# Swaps in a minibinder against ribosomal protein L7Ae

The target was ribosomal protein L7Ae from Eubacterium, possibly a single domain of it.

Target sequence: MNSNISFLGIITKAGKVVSGDESVLDTIRSGKAKLVLVASDASDNTIKKYTDKCSYYKVDIKVVSTKEELGMLTGTSIRAVVAIVDENMANTLKSKIEKV

Starting binder sequence: SSAEYAGLSVEELFRLLKRAARSGDEREAYRVLVEIMRRLGVSAGEARYYERLAKTDPRRARAELLLRYQYLRRRRAAQ

The two are predicted to dock like this:
Amino acid sequence: MNSNISFLGIITKAGKVVSGDESVLDTIRSGKAKLVLVASDASDNTIKKYTDKCSYYKVDIKVVSTKEELGMLTGTSIRAVVAIVDENMANTLKSKIEKV
Amino acid sequence: SSAEYAGLSVEELFRLLKRAARSGDEREAYRVLVEIMRRLGVSAGEARYYERLAKTDPRRARAELLLRYQYLRRRRAAQ
Repeated sequence: MNSNISFLGIITKAGKVVSGDESVLDTIRSGKAKLVLVASDASDNTIKKYTDKCSYYKVDIKVVSTKEELGMLTGTSIRAVVAIVDENMANTLKSKIEKV
Repeated sequence: SSAEYAGLSVEELFRLLKRAARSGDEREAYRVLVEIMRRLGVSAGEARYYERLAKTDPRRARAELLLRYQYLRRRRAAQ
């Protein structure tokens, strides 16, 4: 389905997406994460966990799309959470999400 | 707010919203959504946003409100 996060596919091709639970957490903690995306169908515990981490480390987090679409746009089967490590691309994606 | 929901925590309301949406009980889902927004202090303008979003993407509406709730909890804990 069309969504306001299709630009994530371009970010993936640029090599600027981190996926995987432990990899995303490490990216948040190290200050490399510029934007975290959490799927709207992620578990409540997942949403709470990443909201708390992002709040603590002052990283922007947005609820988007579905696990299926995040997986597809990042080259995996399903994915609840991904991080973007390029500031300019993260800002571009954020503006597209906020223009809903 | 409705007396029906007065004994429920915010966490219980989020679970009830999920169950109502899964069962297709749109009236219950709307009533619970409104109560959640009241508990979180959502403004009238923002309430219209969540209400419109819930009609087309109820999972996202719930998830966005849950995220908002977590931020409010952290602010209260920091005071």

All structures were predicted, and every effect on binding was computed from them rather than measured.

## Mutant 1

The starting binder received p.Leu33Met, p.Ala63Val and p.Arg74Ala. Its Leu33, in helix 2, had no steady target contact. In helix 4, Ala63 lay against target Ser40 and Val63, while Arg74 hydrogen-bonded to target Ser55 and touched Tyr56.

Predicted binding after these swaps was much weaker, so the starting design remained the current lead. The mutant could not be placed reliably on the target. Crowding at binder position 63 or loss of the arginine's contacts could have been responsible, but neither was isolated.

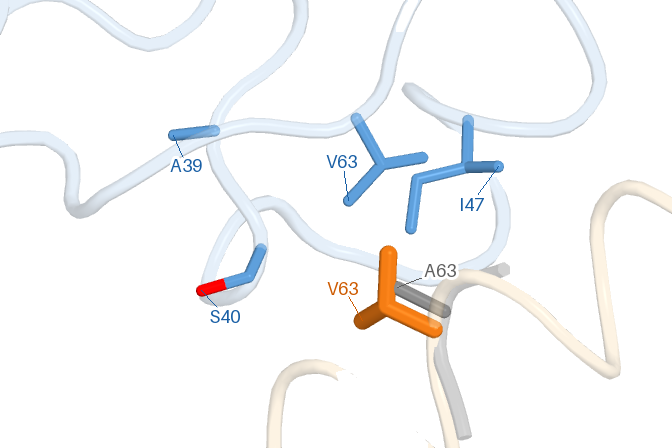
The p.Ala63Val swap laid onto the earlier pose near target Ser40, Ile47 and Val63, with the old side chain gray, the new one orange and target residues blue. Throughout, dashed lines are the polar contacts of just the one model drawn; the text counts only contacts that most of the models share.

## Mutant 2

This mutant paired p.Ala6Arg with p.Arg60Lys. Binder Ala6 sat in a loop with no lasting target contact, and Arg60, in helix 4, only grazed target Asn4, Ser40, Val63, Ile97 and Val100.

After the swaps, the binder was predicted to hold the target more tightly than the current lead did, and both were kept. Binder Arg6 stayed off the interface, while Lys60 settled against target Ser40 and Val63. The salt bridge from binder Arg59 to target Asp41 disappeared, as did the hydrogen bond from binder Arg74 to target Ser55. The slimmer lysine may have fitted better, though it was not tested alone.

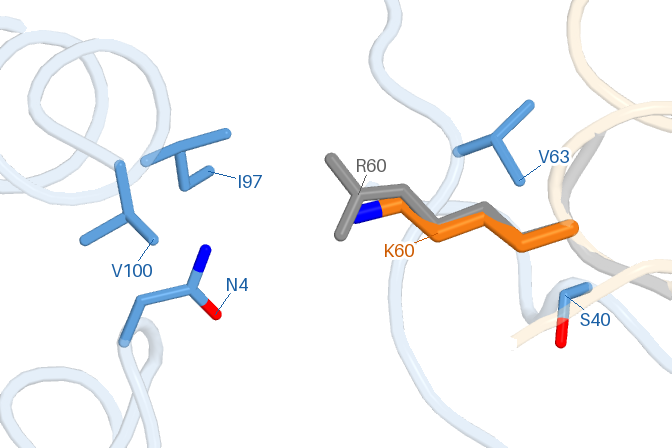
The p.Arg60Lys swap with target Asn4, Ser40, Val63, Ile97 and Val100.

## Mutant 3

Helix 4 received p.Lys60Val and p.Gln70Arg. Binder Lys60 had rested on target Ser40 and Val63, and binder Gln70 on target Lys48 and Thr51.

For modelled binding, the pair was very harmful and was dropped. No dependable bound arrangement emerged. Valine is short and favors helices less than lysine does, while arginine would have brought positive charge near target Lys48, so either might have contributed.

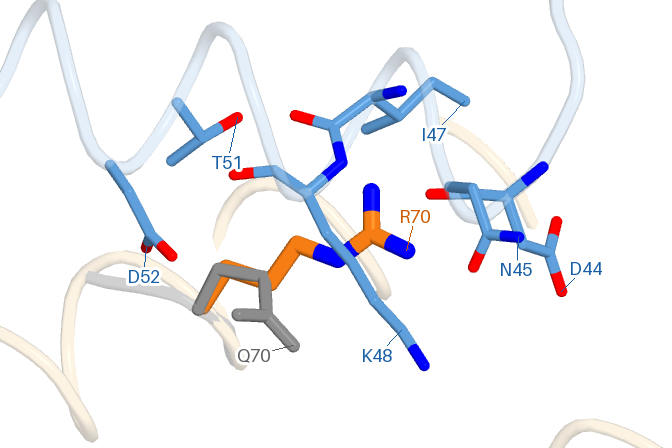
The p.Gln70Arg swap laid onto the earlier pose near target Lys48, Thr51 and Asp52.

## Mutant 4

The single swap p.Gln70Tyr replaced the helix 4 glutamine that touched target Lys48 and Thr51.

Against the current lead, it was predicted to make a far better binder, and it was carried forward. Tyr70 kept those contacts and also reached target Ile47. A broad, rigid ring probably covered this stretch of target helix, including the hydrocarbon stem of Lys48, better than a flexible amide side chain could.

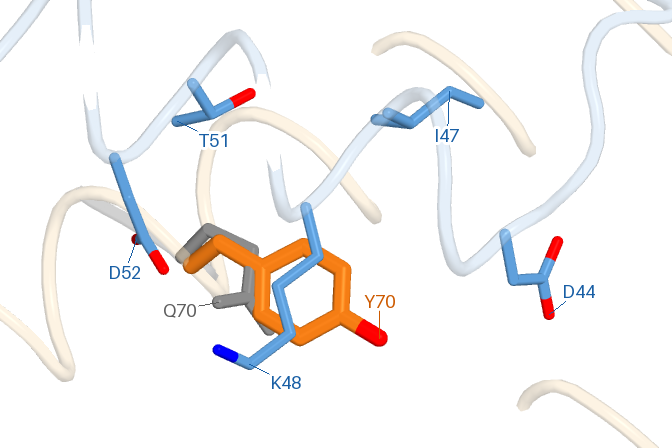
The p.Gln70Tyr swap with target Ile47, Lys48 and Thr51.

## Mutant 5

At the same position, p.Tyr70Glu replaced the ring lying against target Ile47, Lys48 and Thr51.

Computed binding after the swap was much weaker, and tyrosine stayed. Glu70 still touched target Lys48 and Thr51 but missed Ile47 and put a negative charge close to Asp52. Binder Lys60 also lost contact with target Val63. Charge repulsion likely compounded the loss of the ring.

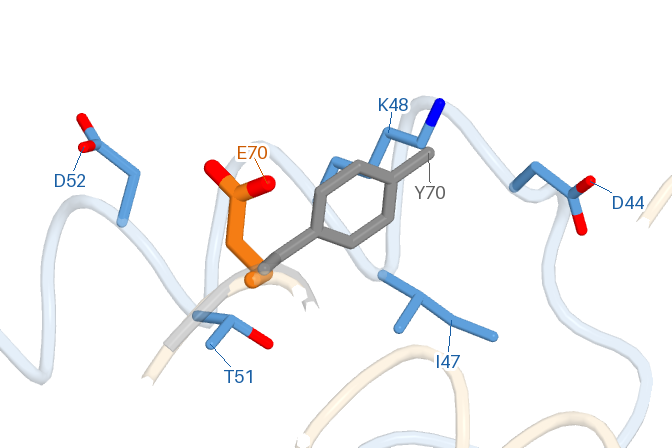
The p.Tyr70Glu swap with target Ile47, Lys48, Thr51 and Asp52.

## Mutant 6

The swap p.Glu64Ala shortened a helix 4 side chain that leaned on target Val63.

Afterward, the binder was expected to grip the target more loosely than the current lead did, so the swap was set aside. Ala64 hardly reached target Val63, and binder Lys60 lost its contact there, although binder Leu67 gained one with target Lys62. A longer side chain at binder position 64 seemed useful for covering the target valine.

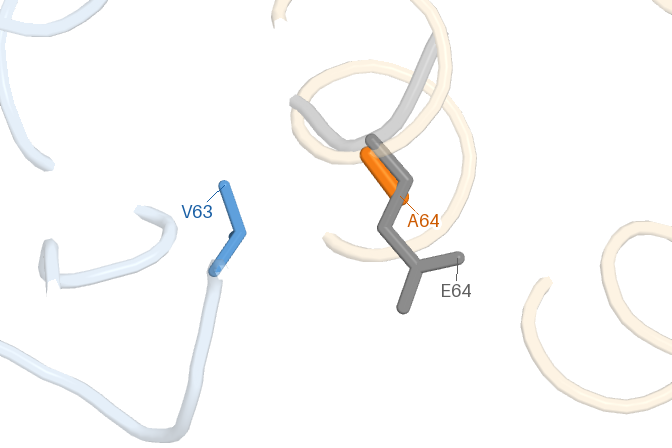
The p.Glu64Ala swap beside target Val63.

## Mutant 7

This mutant combined p.Lys60Met, p.Glu64Gln and p.Tyr71Gln, all in helix 4. Binder Lys60 had touched target Ser40 and Val63, binder Glu64 target Val63, and binder Tyr71 target Ser55.

For predicted binding, the combination was beneficial, and it became the current lead. Met60 stretched across target Ser40, Val63, Val64 and Ser65, and Gln64 still met target Val63. Gln71 only brushed target Thr51, Ser55 and Ile61, while binder Tyr70 lost contact with target Ile47. Flexible, nonpolar methionine plausibly suited the valines of the target strand, but its share of the gain could not be separated.

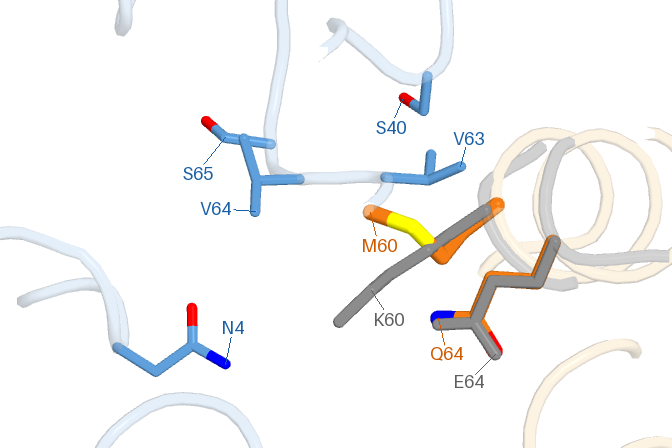
The p.Lys60Met and p.Glu64Gln swaps with target Ser40, Val63, Val64 and Ser65.

## Mutant 8

Neighboring helix 4 positions received p.Arg59Gln and p.Met60Gln. Binder Arg59 had rested on target Ser40 and Asp41, and Met60 on target Ser40 and Val63 through Ser65.

Against the current lead, the pair was predicted to leave binding about unchanged, and it was not kept. Gln59 retained its predecessor's contacts and hydrogen-bonded to target Ser40. Gln60 no longer reached target Val64 or Ser65, while binder Tyr70 regained target Ile47. The gains and losses may have cancelled.

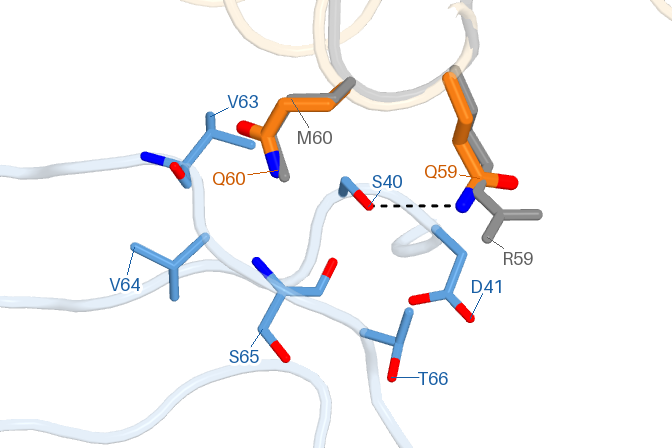
The p.Met60Gln and p.Arg59Gln swaps with target Ser40, Asp41 and Val63 through Thr66.

## Mutant 9

In helix 3, p.Glu51Lys reversed the charge of a binder residue with no persistent target contact.

Modelled binding after the swap was about the same, and the current lead stood. Lys51 did not engage the target either, which probably explained why its charge mattered little.

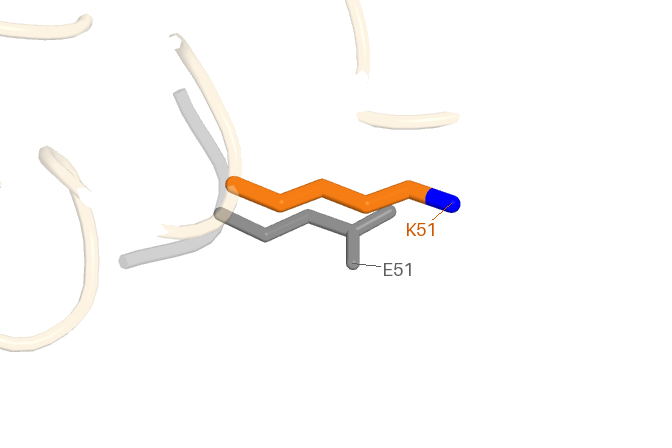
The p.Glu51Lys swap, with no target residue close enough to draw.

## Mutant 10

The swap p.Tyr70Lys replaced the helix 4 ring resting on target Lys48 and Thr51.

After it, the binder was predicted to hold on far more loosely than the current lead did, and tyrosine was retained. The complex was too uncertain for contacts to be read. Losing the ring and adding positive charge near target Lys48 were possible causes.

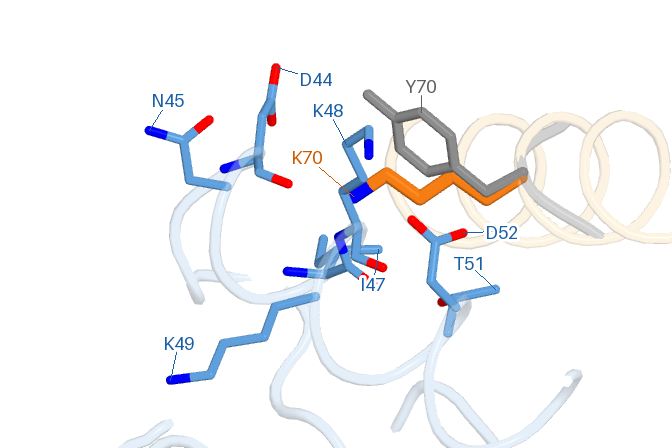
The p.Tyr70Lys swap laid onto the earlier pose near target Lys48, Thr51 and Asp52.

## Mutant 11

The swap p.Leu53Lys placed a charge in binder helix 3, where leucine had made no steady contact with the target.

For computed binding, it was essentially inconsequential, and it was not adopted. Lys53 also remained off the interface, where the change in polarity was apparently tolerated.

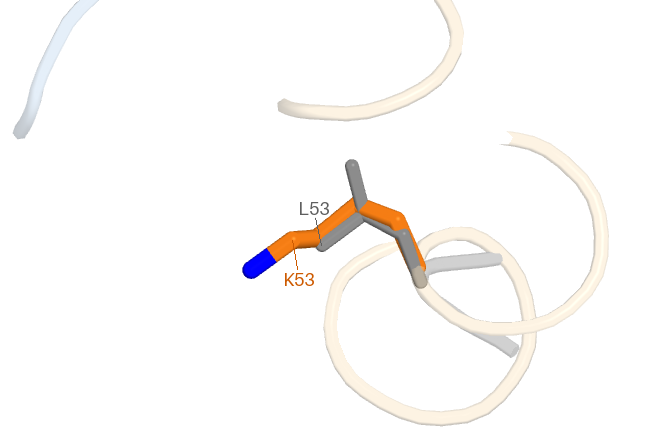
The p.Leu53Lys swap, with no target residue near enough to show.

## Mutant 12

Helix 4 received p.Leu67Ala and p.Arg74Leu. Binder Leu67 had pressed against target Ile61 and Val63, and Arg74 against target Asp52 and Ser55.

Against the current lead, the swaps were predicted to give a roughly equal binder, and neither was kept. Ala67 only skimmed target Ile47, Thr51 and Val63, whereas Leu74 preserved the arginine's contacts. Binder Gln64 gained a hydrogen bond to the backbone of target Val63, while binder Ala63 lost touch with that residue. The new bond may have offset the reduced packing.

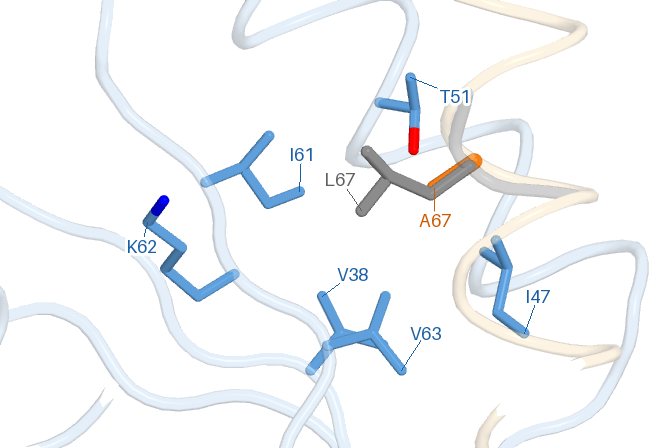
The p.Leu67Ala swap with target Ile47, Thr51, Ile61 and Val63.

## Mutant 13

This mutant joined p.Arg62Asn and p.Leu66Ala in helix 4. Binder Arg62 had formed a salt bridge with target Asp44, and Leu66 had lain against target Asp44 and Ile47.

Predicted binding after the swaps was much weaker, and both were discarded. Neither Asn62 nor Ala66 kept a steady hold on the target. The shorter side chains likely left this patch uncovered, although the costs of losing the charge pair and the packing could not be told apart.

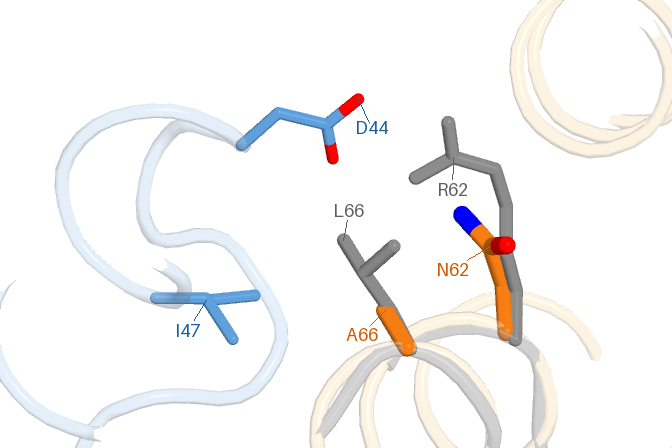
The p.Leu66Ala and p.Arg62Asn swaps with target Asp44 and Ile47.

## Mutant 14

In helix 1, p.Ser23Ala removed a hydroxyl from a binder residue with no regular target contact.

Afterward, the binder was expected to hold on about as tightly as the current lead, which stayed in place. Ala23 found no target partner either, so the hydroxyl probably mattered little to the interface.

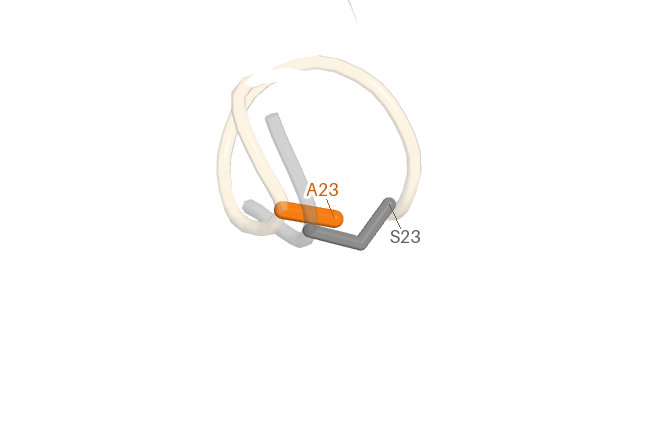
The p.Ser23Ala swap, with no target residue within drawing range.

## Mutant 15

The swap p.Tyr70Arg exchanged the helix 4 tyrosine that met target Lys48 and Thr51.

For predicted binding, it was harmful, and it was rejected. Arg70 kept those contacts and added a salt bridge to target Asp52. That pairing apparently did not repay the loss of the aromatic ring, although it and arginine's flat end group may explain why the setback was smaller than with lysine.

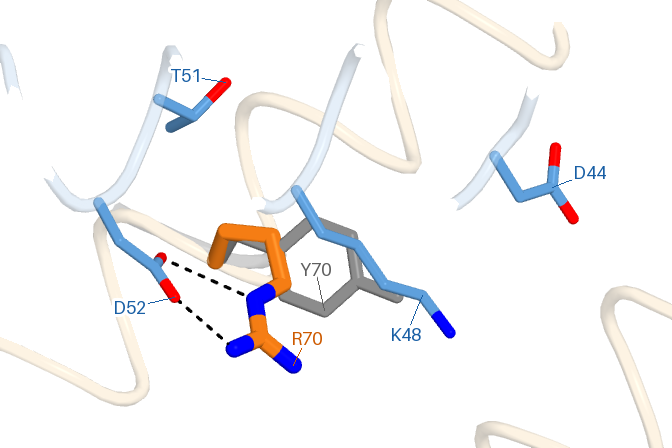
The p.Tyr70Arg swap with target Asp44, Lys48, Thr51 and Asp52.

## Mutant 16

This mutant carried p.Ala29Thr in helix 2, p.Leu53Lys in helix 3 and p.Pro58Ala in helix 4. None of the old binder residues had consistently touched the target.

Against the current lead, the swaps were predicted to leave binding much as it was, and they were not carried forward. The new residues also stayed off the interface, the likely reason for the similar result. Binder Leu67 gained a contact with target Thr51 without evident benefit.

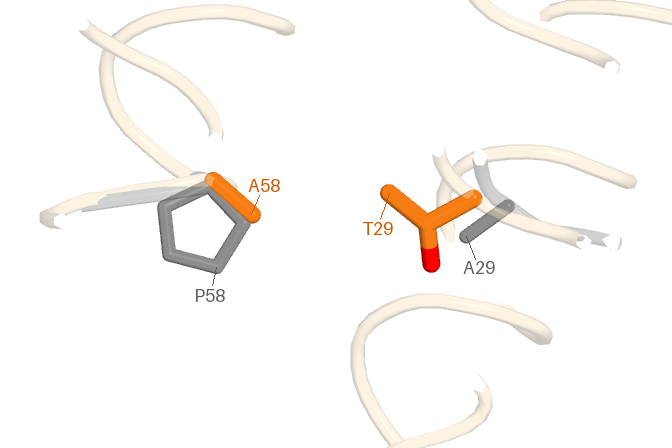
The p.Ala29Thr and p.Pro58Ala swaps, with no target residue close enough to appear.

## The final design and what the predictions favored

The best design was mutant 7, carrying p.Ala6Arg, p.Arg60Met (by way of lysine), p.Glu64Gln, p.Gln70Tyr and p.Tyr71Gln. It was predicted to bind far better than the start, with a confidently modelled interface.

Final binder sequence: SSAEYRGLSVEELFRLLKRAARSGDEREAYRVLVEIMRRLGVSAGEARYYERLAKTDPRMARAQLLLRYYQLRRRRAAQ

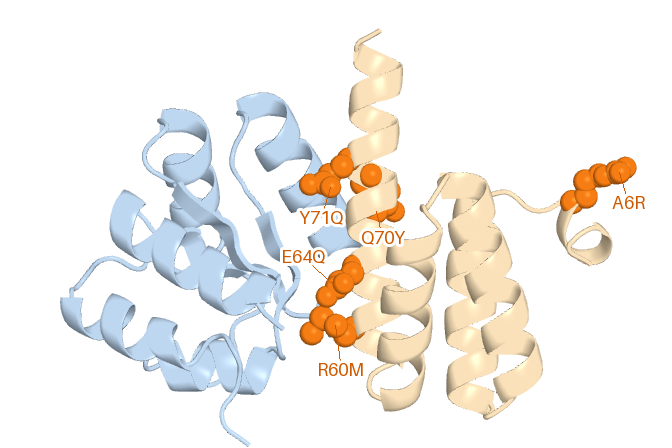
The whole final complex, with the target pale blue, the binder pale orange and side chains that differ from the start as orange spheres.

Binder helix 4 carried the interface. The clearest predicted preference was for tyrosine at position 70, against target Lys48 and Thr51, over glutamine or any charged residue tried. The predictions also favored keeping positive Arg62 beside target Asp44 together with hydrophobic Leu66 on target Asp44 and Ile47.

Around target Ser40 and Val63, the favored binder had a long, flexible methionine at 60, a small alanine at 63 and a side chain longer than alanine at 64, though the evidence for 60 and 63 came only from combined swaps. Binder Leu67 and Arg74 touched the target but could be replaced together, and mutants confined to positions off the interface made little predicted difference.

The predictions argued against putting a charge at binder position 70, even one that formed a salt bridge, against trimming 64 to alanine, and against shortening 62 and 66 together.